How does an antibody grip a surface where greasy helical side chains lie among small polar groups and exposed charges? It has to cover the first without leaving the others short of partners. The target here is a tetratricopeptide repeat protein from Cyanophyceae, possibly a single domain of it, and the binder is an antibody Fv. All structures and binding effects are computed estimates that only experiments could confirm.

Target sequence: MTRQAFEKEAEAASLIAETLDAEPTRSVLHCSAASLAIESGEFQTAERLIAITLSGNPRPEIAEELKDLFIQINLNQYLKRQGIDLDINELRELVNQ

Starting Fv: VH: EVQLQQSGPELVKPGASVKISCKASGYTFTKVTMNWVKQSPEKSLEWIGEMYPGTGHVTYNQNFKAKATLTVDQSSSTAYMQLKSLTSEDSAVYYCARERELHYPYDGFALDVWGTGTTVTVSS VL: DIQMTQSPASLSASVGATVTITCRTSENVLKFLAWYQQRQGKSPQLLVYAASKLADGVPSRFSGSGSGTQYSLKINSLQSEDVARYYCQHDFSYPFTFGGGTQLEIK

Backbone model:
């Protein structure tokens, strides 16, 4: 169940959030929790998890994934403010070819 | 089928360098981190480091930073480890091993496919 | 570095027995612990990851358990092909250290 998986993953991430040298687990676990938060509709929580991780020292490939997730969360709201009405799933397909 | 084929045994003199290859097949080489492990009678298994072929990023065990250099050739799907300034303590079997593909929920970076092993013998 | 203490160093048991190998870690590894089997003259093979999840193709007579600083590999209904050396490894934080290994023999 996606919500139960999210809650467990977020709890595990919180245990090491302040342990900046627990890499790679710190950054990957936060990235995993953020991804599951998005699947569960918990976008504000996902944004916080992304920010906590990017404020540390994640591996470059994890940092790029976190940035992609951040864009994914905020792109629809940004486009609405610009008067553009695109479905986020349509935009993902355009970006991914 | 995922396979990691390593180069053959090496007999080398002290002070020399050796470069071990690990050719990957059966998966997207640039998307999965490659690890290197030393097996010796004295210390059993030791993790040397990891290389993410997609970016070239390397993380070393500090004990091997002065000894080993990890590189990749993406076009041939081949990982390399160079060992320099060889001594008898470097005589061992060396493995490449890839991580499990990343999944969420995150369940770790266990090494799910190991290479065939490369025996390095340093003799005077 | 996280120290990994594996026990016993060797053990001998009859076919059909149940055996347990333990791995104690100097720090909590949050279940980021794996078990490998190495038959003589072969490369290691992954048995268990994330403390308790079986790798593909591994017989169900193998099981892993544990949390915190204590982990176990259990082999039910021991078979002759299980003669090997077994290693634990954590993958929680760099460097990813291994246990010293356990040699399993059939008597």
């Amino acid at each position: 169940m996606t919500r139960q998986a999210f809650e467990k993953e977020a709890e595990a991430a919180s245990l090491i959030a302040e342990t900046l040298d627990a890499e790679p687990t710190r950054s990957v676990l936060h990235c995993s929790a953020a991804s599951l938060a998005i699947e569960s509709g918990e976008f504000q929580t996902a944004e916080r998890l992304i920010a906590i991780t990017l404020s540390g020292n994640p591996r470059p490939e994890i940092a790029e994934e976190l940035k992609d997730l951040f864009i994914q969360i905020n792109l629809n709201q940004y486009l609405k403010r610009q008067g553009i009405d695109l479905d986020i799933n349509e935009l993902r397909e355009l970006v991914n070819q | 089928e995922v396979q990691l084929q390593q180069s053959g045994p090496e007999l080398v003199k002290p002070g020399a360098s050796v470069k071990i290859s690990c050719k990957a097949s059966g998966y997207t080489f640039t998307k999965v981190t490659m690890n290197w492990v030393k097996q010796s009678p004295e210390k059993s298994l030791e993790w040397i480091g990891e290389m993410y072929p997609g970016t070239g990023h390397v993380t070393y065990n500090q004990n091997f930073k002065a000894k080993a250099t990890l590189t990749v050739d993406q076009s041939s799907s081949t990982a390399y480890m160079q060992l320099k300034s060889l001594t008898s303590e470097d005589s061992a079997v060396y493995y490449c091993a890839r991580e499990r593909e990343l999944h969420y929920p995150y369940d770790g970076f266990a090494l799910d496919v190991w290479g065939t092993g490369t025996t390095v013998t340093v003799s005077s | 570095d996280i120290q990994m203490t594996q026990s016993p160093a060797s053990l001998s048991a009859s076919v059909g027995a149940t055996v347990t190998i333990t791995c104690r870690t100097s720090e909590n590894v949050l279940k980021f612990l794996a078990w490998y089997q190495q038959r003589q003259g072969k490369s290691p093979q992954l048995l268990v990851y994330a403390a308790s999840k079986l790798a593909d193709g591994v017989p169900s007579r193998f099981s892993g358990s544990g949390s915190g600083t204590q982990y176990s590999l259990k082999i039910n209904s021991l078979q002759s092909e299980d003669v090997a050396r077994y290693y634990c490894q954590h993958d929680f934080s760099y460097p990813f250290t291994f246990g010293g290994g356990t040699q399993l023999e059939i008597k």

Numbering is sequential along each chain. Binder residues are marked VH or VL, and unmarked residues belong to the target. Each candidate is made from, and compared with, the best design so far, called the template.

What happens with VH Y106->L, where the CDR-H3 tyrosine lies against T25, V28 and L29 and makes backbone hydrogen bonds with E9 and S32? Predicted binding is much weaker. Leucine reaches V28 and I62 and keeps the S32 bond, but leaves E9, T25 and L29, while its neighbors lose some of their hold on the helix. Hydrophobicity alone apparently cannot replace the broad ring.

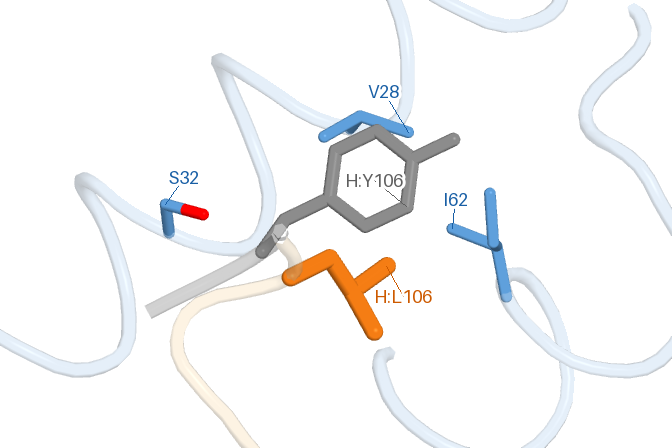
VH Y106->L near V28, S32 and I62, with the old binder overlaid on the new pose; the old side chain is gray, the new orange and the target blue. These views use one predicted model apiece and draw its polar contacts as dashes; the discussion ignores those that don't recur across predictions.

How do VH Y104->H, VL F92->T and VL Y94->V fare together? VH Y104 touches C31, S32 and S35 and hydrogen-bonds to E65. In CDR-L3, VL F92 covers I16, A22 and T25, while VL Y94 covers E23 and P24 and hydrogen-bonds to R59. The candidate is inferior by the score. Histidine keeps the tyrosine's partners, but the smaller VL residues retain only backbone hydrogen bonds, to T25 and E23. Their lost packing is a plausible cause, though no edit is isolated here.

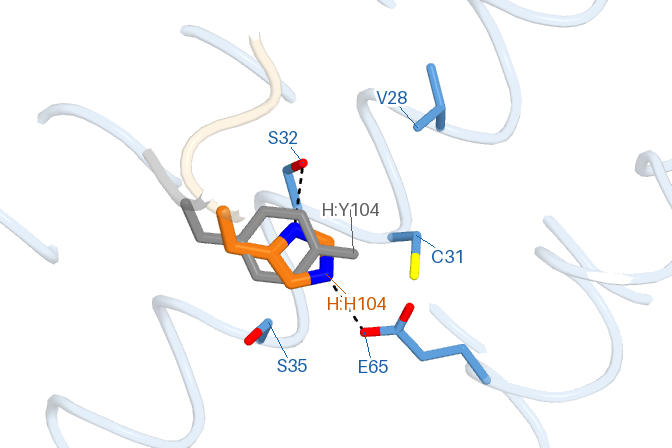
VH Y104->H with V28, C31, S32, S35 and E65.

What about VH T55->I, at a CDR-H2 position with no lasting target contact? Predicted binding weakens. Isoleucine gains a contact with P60, which does not explain the decline.

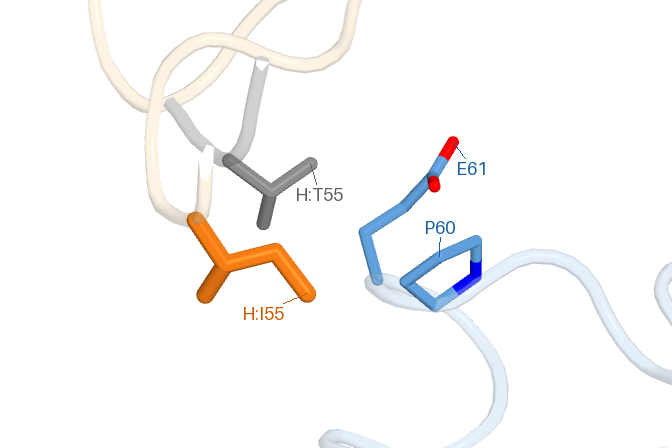
VH T55->I with P60 and E61.

What follows from VH Y106->T, putting a small polar residue where the ring meets T25, V28 and L29? By the score, this is inferior to the template. Threonine only grazes E9 and L29, and VH Y104 slips off C31, S32 and S35. The ring probably helps seat the surrounding loop as well.

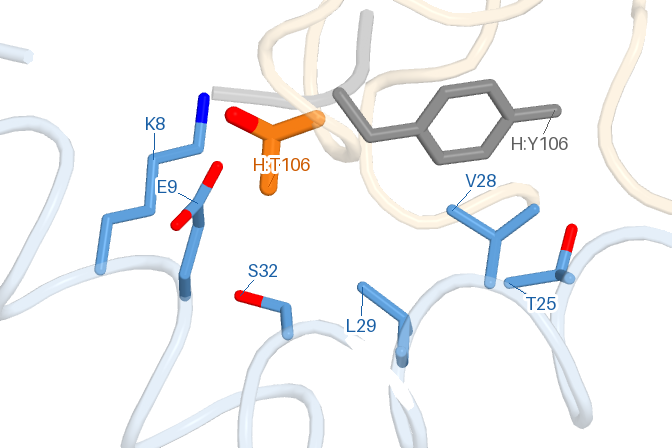
VH Y106->T with K8, E9, T25, V28, L29 and S32.

What does VH Y104->H do alone, given the tyrosine's contacts with C31, S32, S35 and E65? Predicted binding is about unchanged. The pose shifts, histidine finds no stable partner, and VH Y52 and VH P105 pick up P60 and S32. So this tyrosine seems replaceable, which casts more suspicion on the VL edits in the earlier triple.

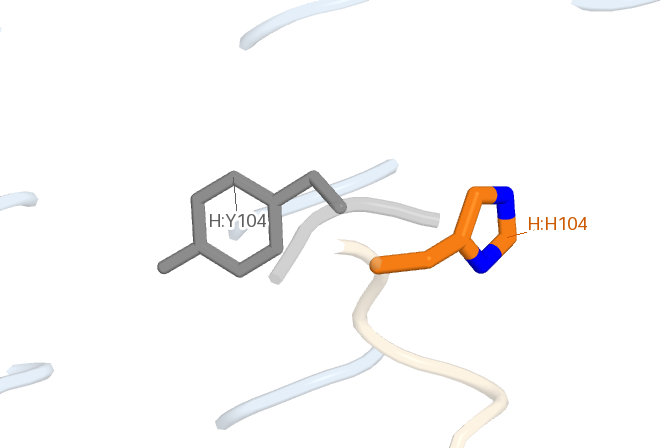
VH Y104->H, with the old binder overlaid on the new pose and no target residue near enough to draw.

Where does VH P105->I lead, when the proline rests against L36? It leads to weaker predicted binding. The pose moves, isoleucine settles against V28, C31 and S32, and VH Y104 loses its helix contacts. Proline restricts the backbone, so it may be shaping CDR-H3.

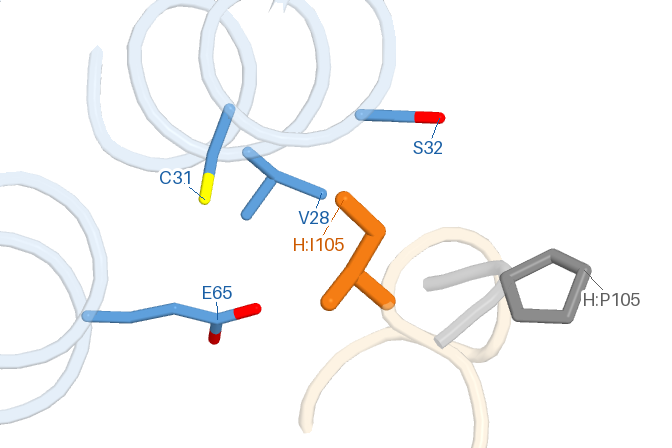
VH P105->I with V28, C31, S32 and E65, the old binder overlaid on the new pose.

How does the site take VL Y94->K, replacing the tyrosine that engages E23, P24 and R59? The candidate is far inferior by the score. No reliable pose emerges, so its contacts cannot be read. Lysine might seem to suit E23, but it presumably gives up the ring's packing and brings positive charge toward R59.

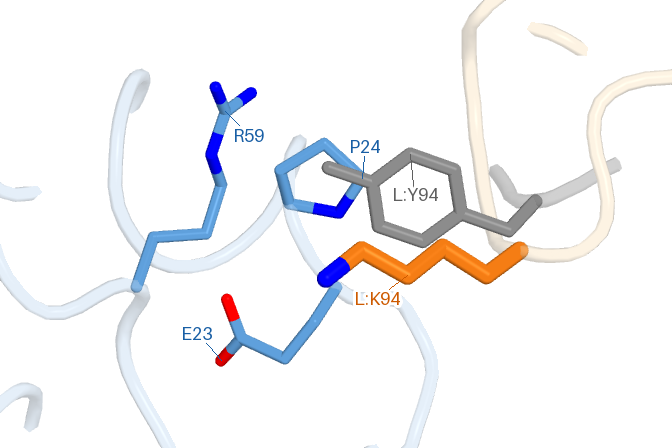
VL Y94->K with E23, P24 and R59.

What if CDR-H3 takes VH L102->F, VH Y104->K and VH Y106->K at once? The leucine only brushes V28, I62 and E65, while the tyrosines span the helical face from T25 to S35. Predicted binding stays roughly level. In a shifted pose, VH F102 and VH K104 hold no consistent contact, VH K106 skims V28, and VH P105 moves onto V28. The contacts do not explain this tolerance, but it shows that a ring at VH 106 is not required in every setting.

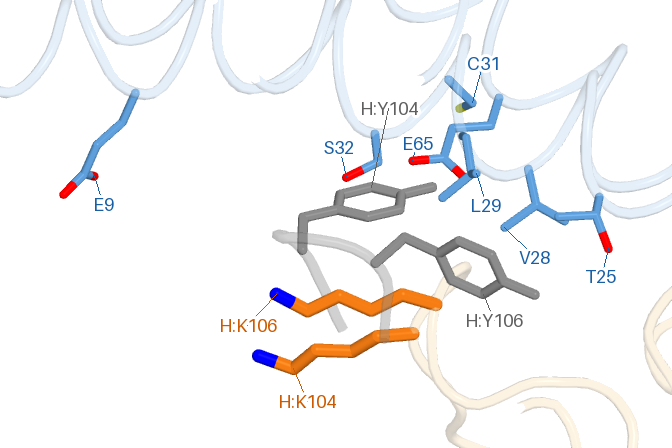
VH Y106->K and VH Y104->K with E9, T25, V28, L29, C31, S32 and E65.

What comes of VH P105->R, exchanging the proline against L36 for a long, charged side chain? Predicted binding is weaker. Arginine hardly reaches S32, and VH Y104 loses C31, S32 and its bond to E65. Two very different replacements now disturb the same neighbor, supporting a structural role for proline.

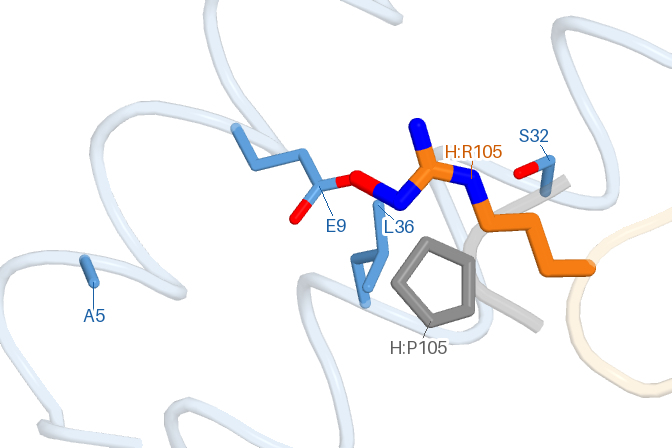
VH P105->R with A5, E9, S32 and L36.

And VL D91->G, where the CDR-L3 aspartate makes only glancing contact with T25? This candidate is superior by the score and becomes the template. Glycine is just as marginal at T25, while VH Y106 loses its S32 bond and VH F109 leaves V28, so the contacts do not account for the gain. Perhaps removing a carboxylate eases the cost of shedding water, or glycine relaxes the loop.

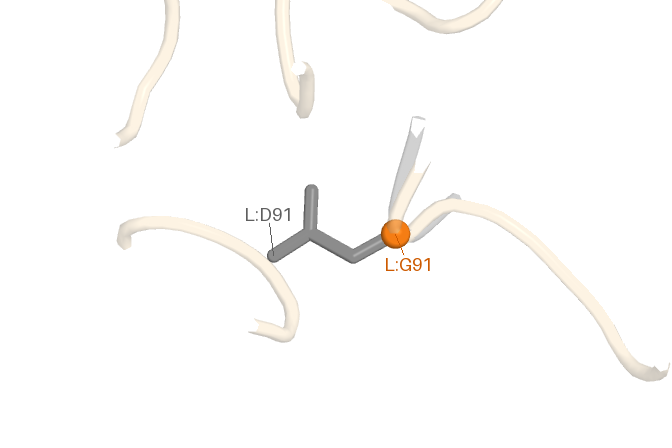
VL D91->G, with no target residue near enough to draw.

With that glycine in place, what do VH Y104->S, VH Y106->W and VL S93->A bring? The tyrosines still cover the helical face, and VL S93 touches A22. Predicted binding comes out weaker. The pose shifts, and tryptophan hydrogen-bonds to E9 and contacts I16 and L29 but not T25 or V28. The new VH serine has no firm contact, and the VL alanine only brushes A22, E23 and P24. The bulkier ring may sit differently, but the three effects cannot be separated.

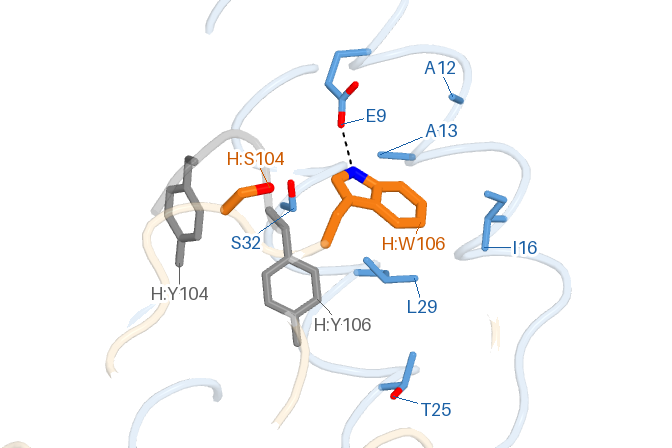
VH Y106->W and VH Y104->S with E9, A12, A13, I16, T25, L29 and S32.

What is the effect of VH Y106->F, VH F109->I and VL F32->N? In this template VH Y106 lies on T25, V28 and L29, VH F109 has no persistent contact, and VL F32 in CDR-L1 touches T25. Predicted binding is stronger, and all three edits enter the template. VH F106 keeps the ring's contacts and the backbone bond to E9, and regains the one to S32. VH I109 meets P24, VL N32 hydrogen-bonds to T25, and VL F92 adds a bond between its backbone and that of T25. Nonpolar cover for the proline and polar partners for the threonine make chemical sense, though the credit belongs to the set.

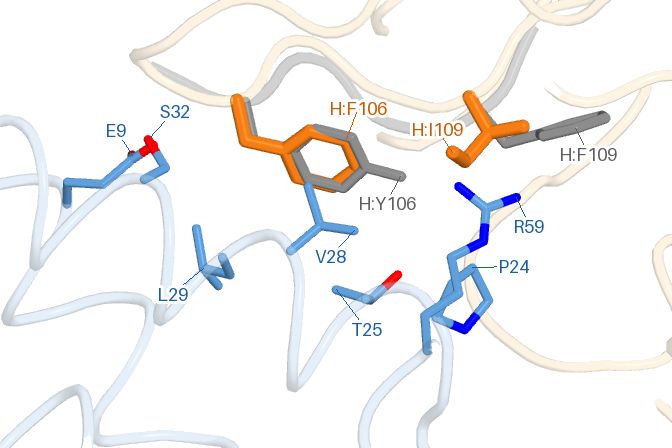
VH Y106->F and VH F109->I with E9, P24, T25, V28, L29, S32 and R59.

What does VH E50->W do, where the CDR-H2 glutamate forms a salt bridge with R59? Predicted binding falls sharply. Tryptophan lies against R59 and P60, and VH T33 gains a hydrogen bond to R59, but contacts at E65, L36 and T25 are lost. Added bulk seems a poor substitute for pairing the arginine's charge.

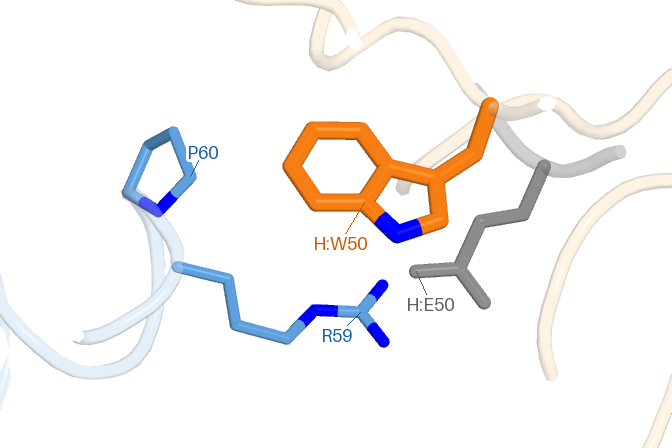
VH E50->W with R59 and P60.

How about VL Y94->R, again at the tyrosine that covers E23 and P24 and bonds to R59? By the score, the result is far inferior. The backbone bond to E23 survives, but the packing goes and the new arginine sits close to R59. Repulsion and loss of the ring are the likely causes, as with lysine.

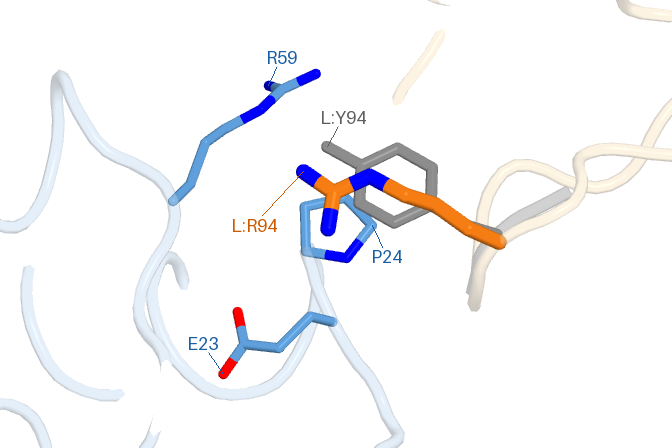
VL Y94->R with E23, P24 and R59.

What results from VH Y52->K, VH Y104->N and VL F92->R? VH Y52 rests on E61, VH Y104 meets C31, S32, S35 and E65, and VL F92 covers A22 and T25 with backbone bonds to the latter. Predicted binding is far weaker, and the model cannot place the binder with confidence. Losing three rings across the interface may be too much, but no single edit can be blamed.

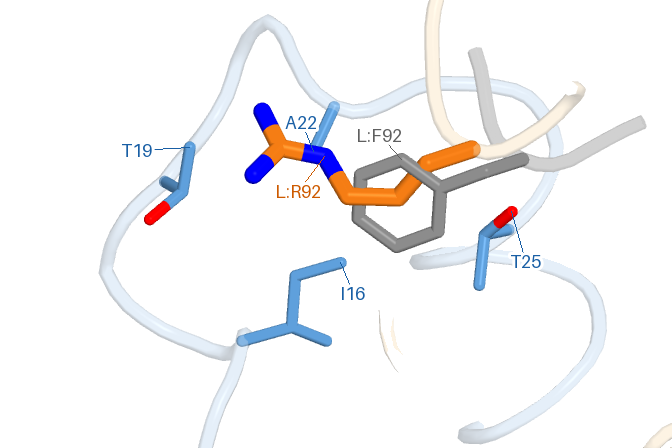
VL F92->R with I16, T19, A22 and T25.

What about VH E50->D, which shortens the acid paired with R59 by one carbon? The candidate is inferior by the score. The salt bridge persists, but VH Y104 leaves C31 and VL F92 loses one backbone bond to T25. The shorter reach may pull the binder a little out of register.

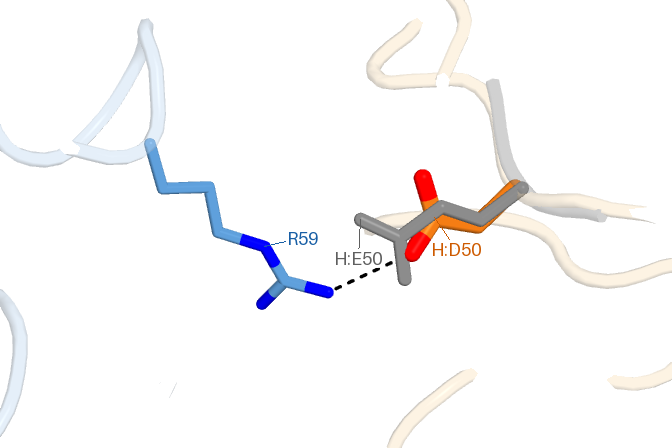
VH E50->D with R59.

The best design therefore carries VL D91->G, VH Y106->F, VH F109->I and VL F32->N. It is far superior to the start by the score, and its predicted interface is moderately confident.

Final Fv: VH: EVQLQQSGPELVKPGASVKISCKASGYTFTKVTMNWVKQSPEKSLEWIGEMYPGTGHVTYNQNFKAKATLTVDQSSSTAYMQLKSLTSEDSAVYYCARERELHYPFDGIALDVWGTGTTVTVSS VL: DIQMTQSPASLSASVGATVTITCRTSENVLKNLAWYQQRQGKSPQLLVYAASKLADGVPSRFSGSGSGTQYSLKINSLQSEDVARYYCQHGFSYPFTFGGGTQLEIK

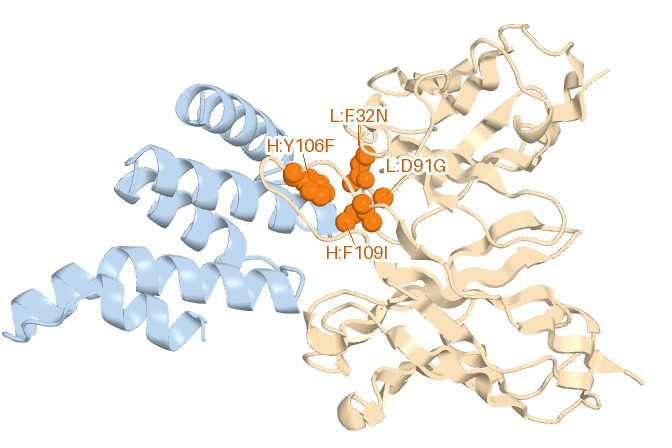
The final complex, with the target pale blue, the binder pale orange and side chains that differ from the start as orange spheres.

So what does this target want? Around R59, the predictions favor glutamate at VH 50, with its charge and full reach, and tyrosine at VL 94, covering E23 and P24. Over T25, V28 and L29 they favor phenylalanine or tyrosine at VH 106, next to a proline at VH 105. The best model also has a small, uncharged residue at VL 91 and keeps phenylalanine at VL 92. Its isoleucine at VH 109 and asparagine at VL 32, meeting P24 and T25, are supported only as part of a set, while VH 104 is more forgiving than its contacts suggest.

The predictions argue against positive charge at VL 94, a shorter acid or a bulky ring at VH 50, leucine or threonine at VH 106, isoleucine or arginine at VH 105, and isoleucine at VH 55.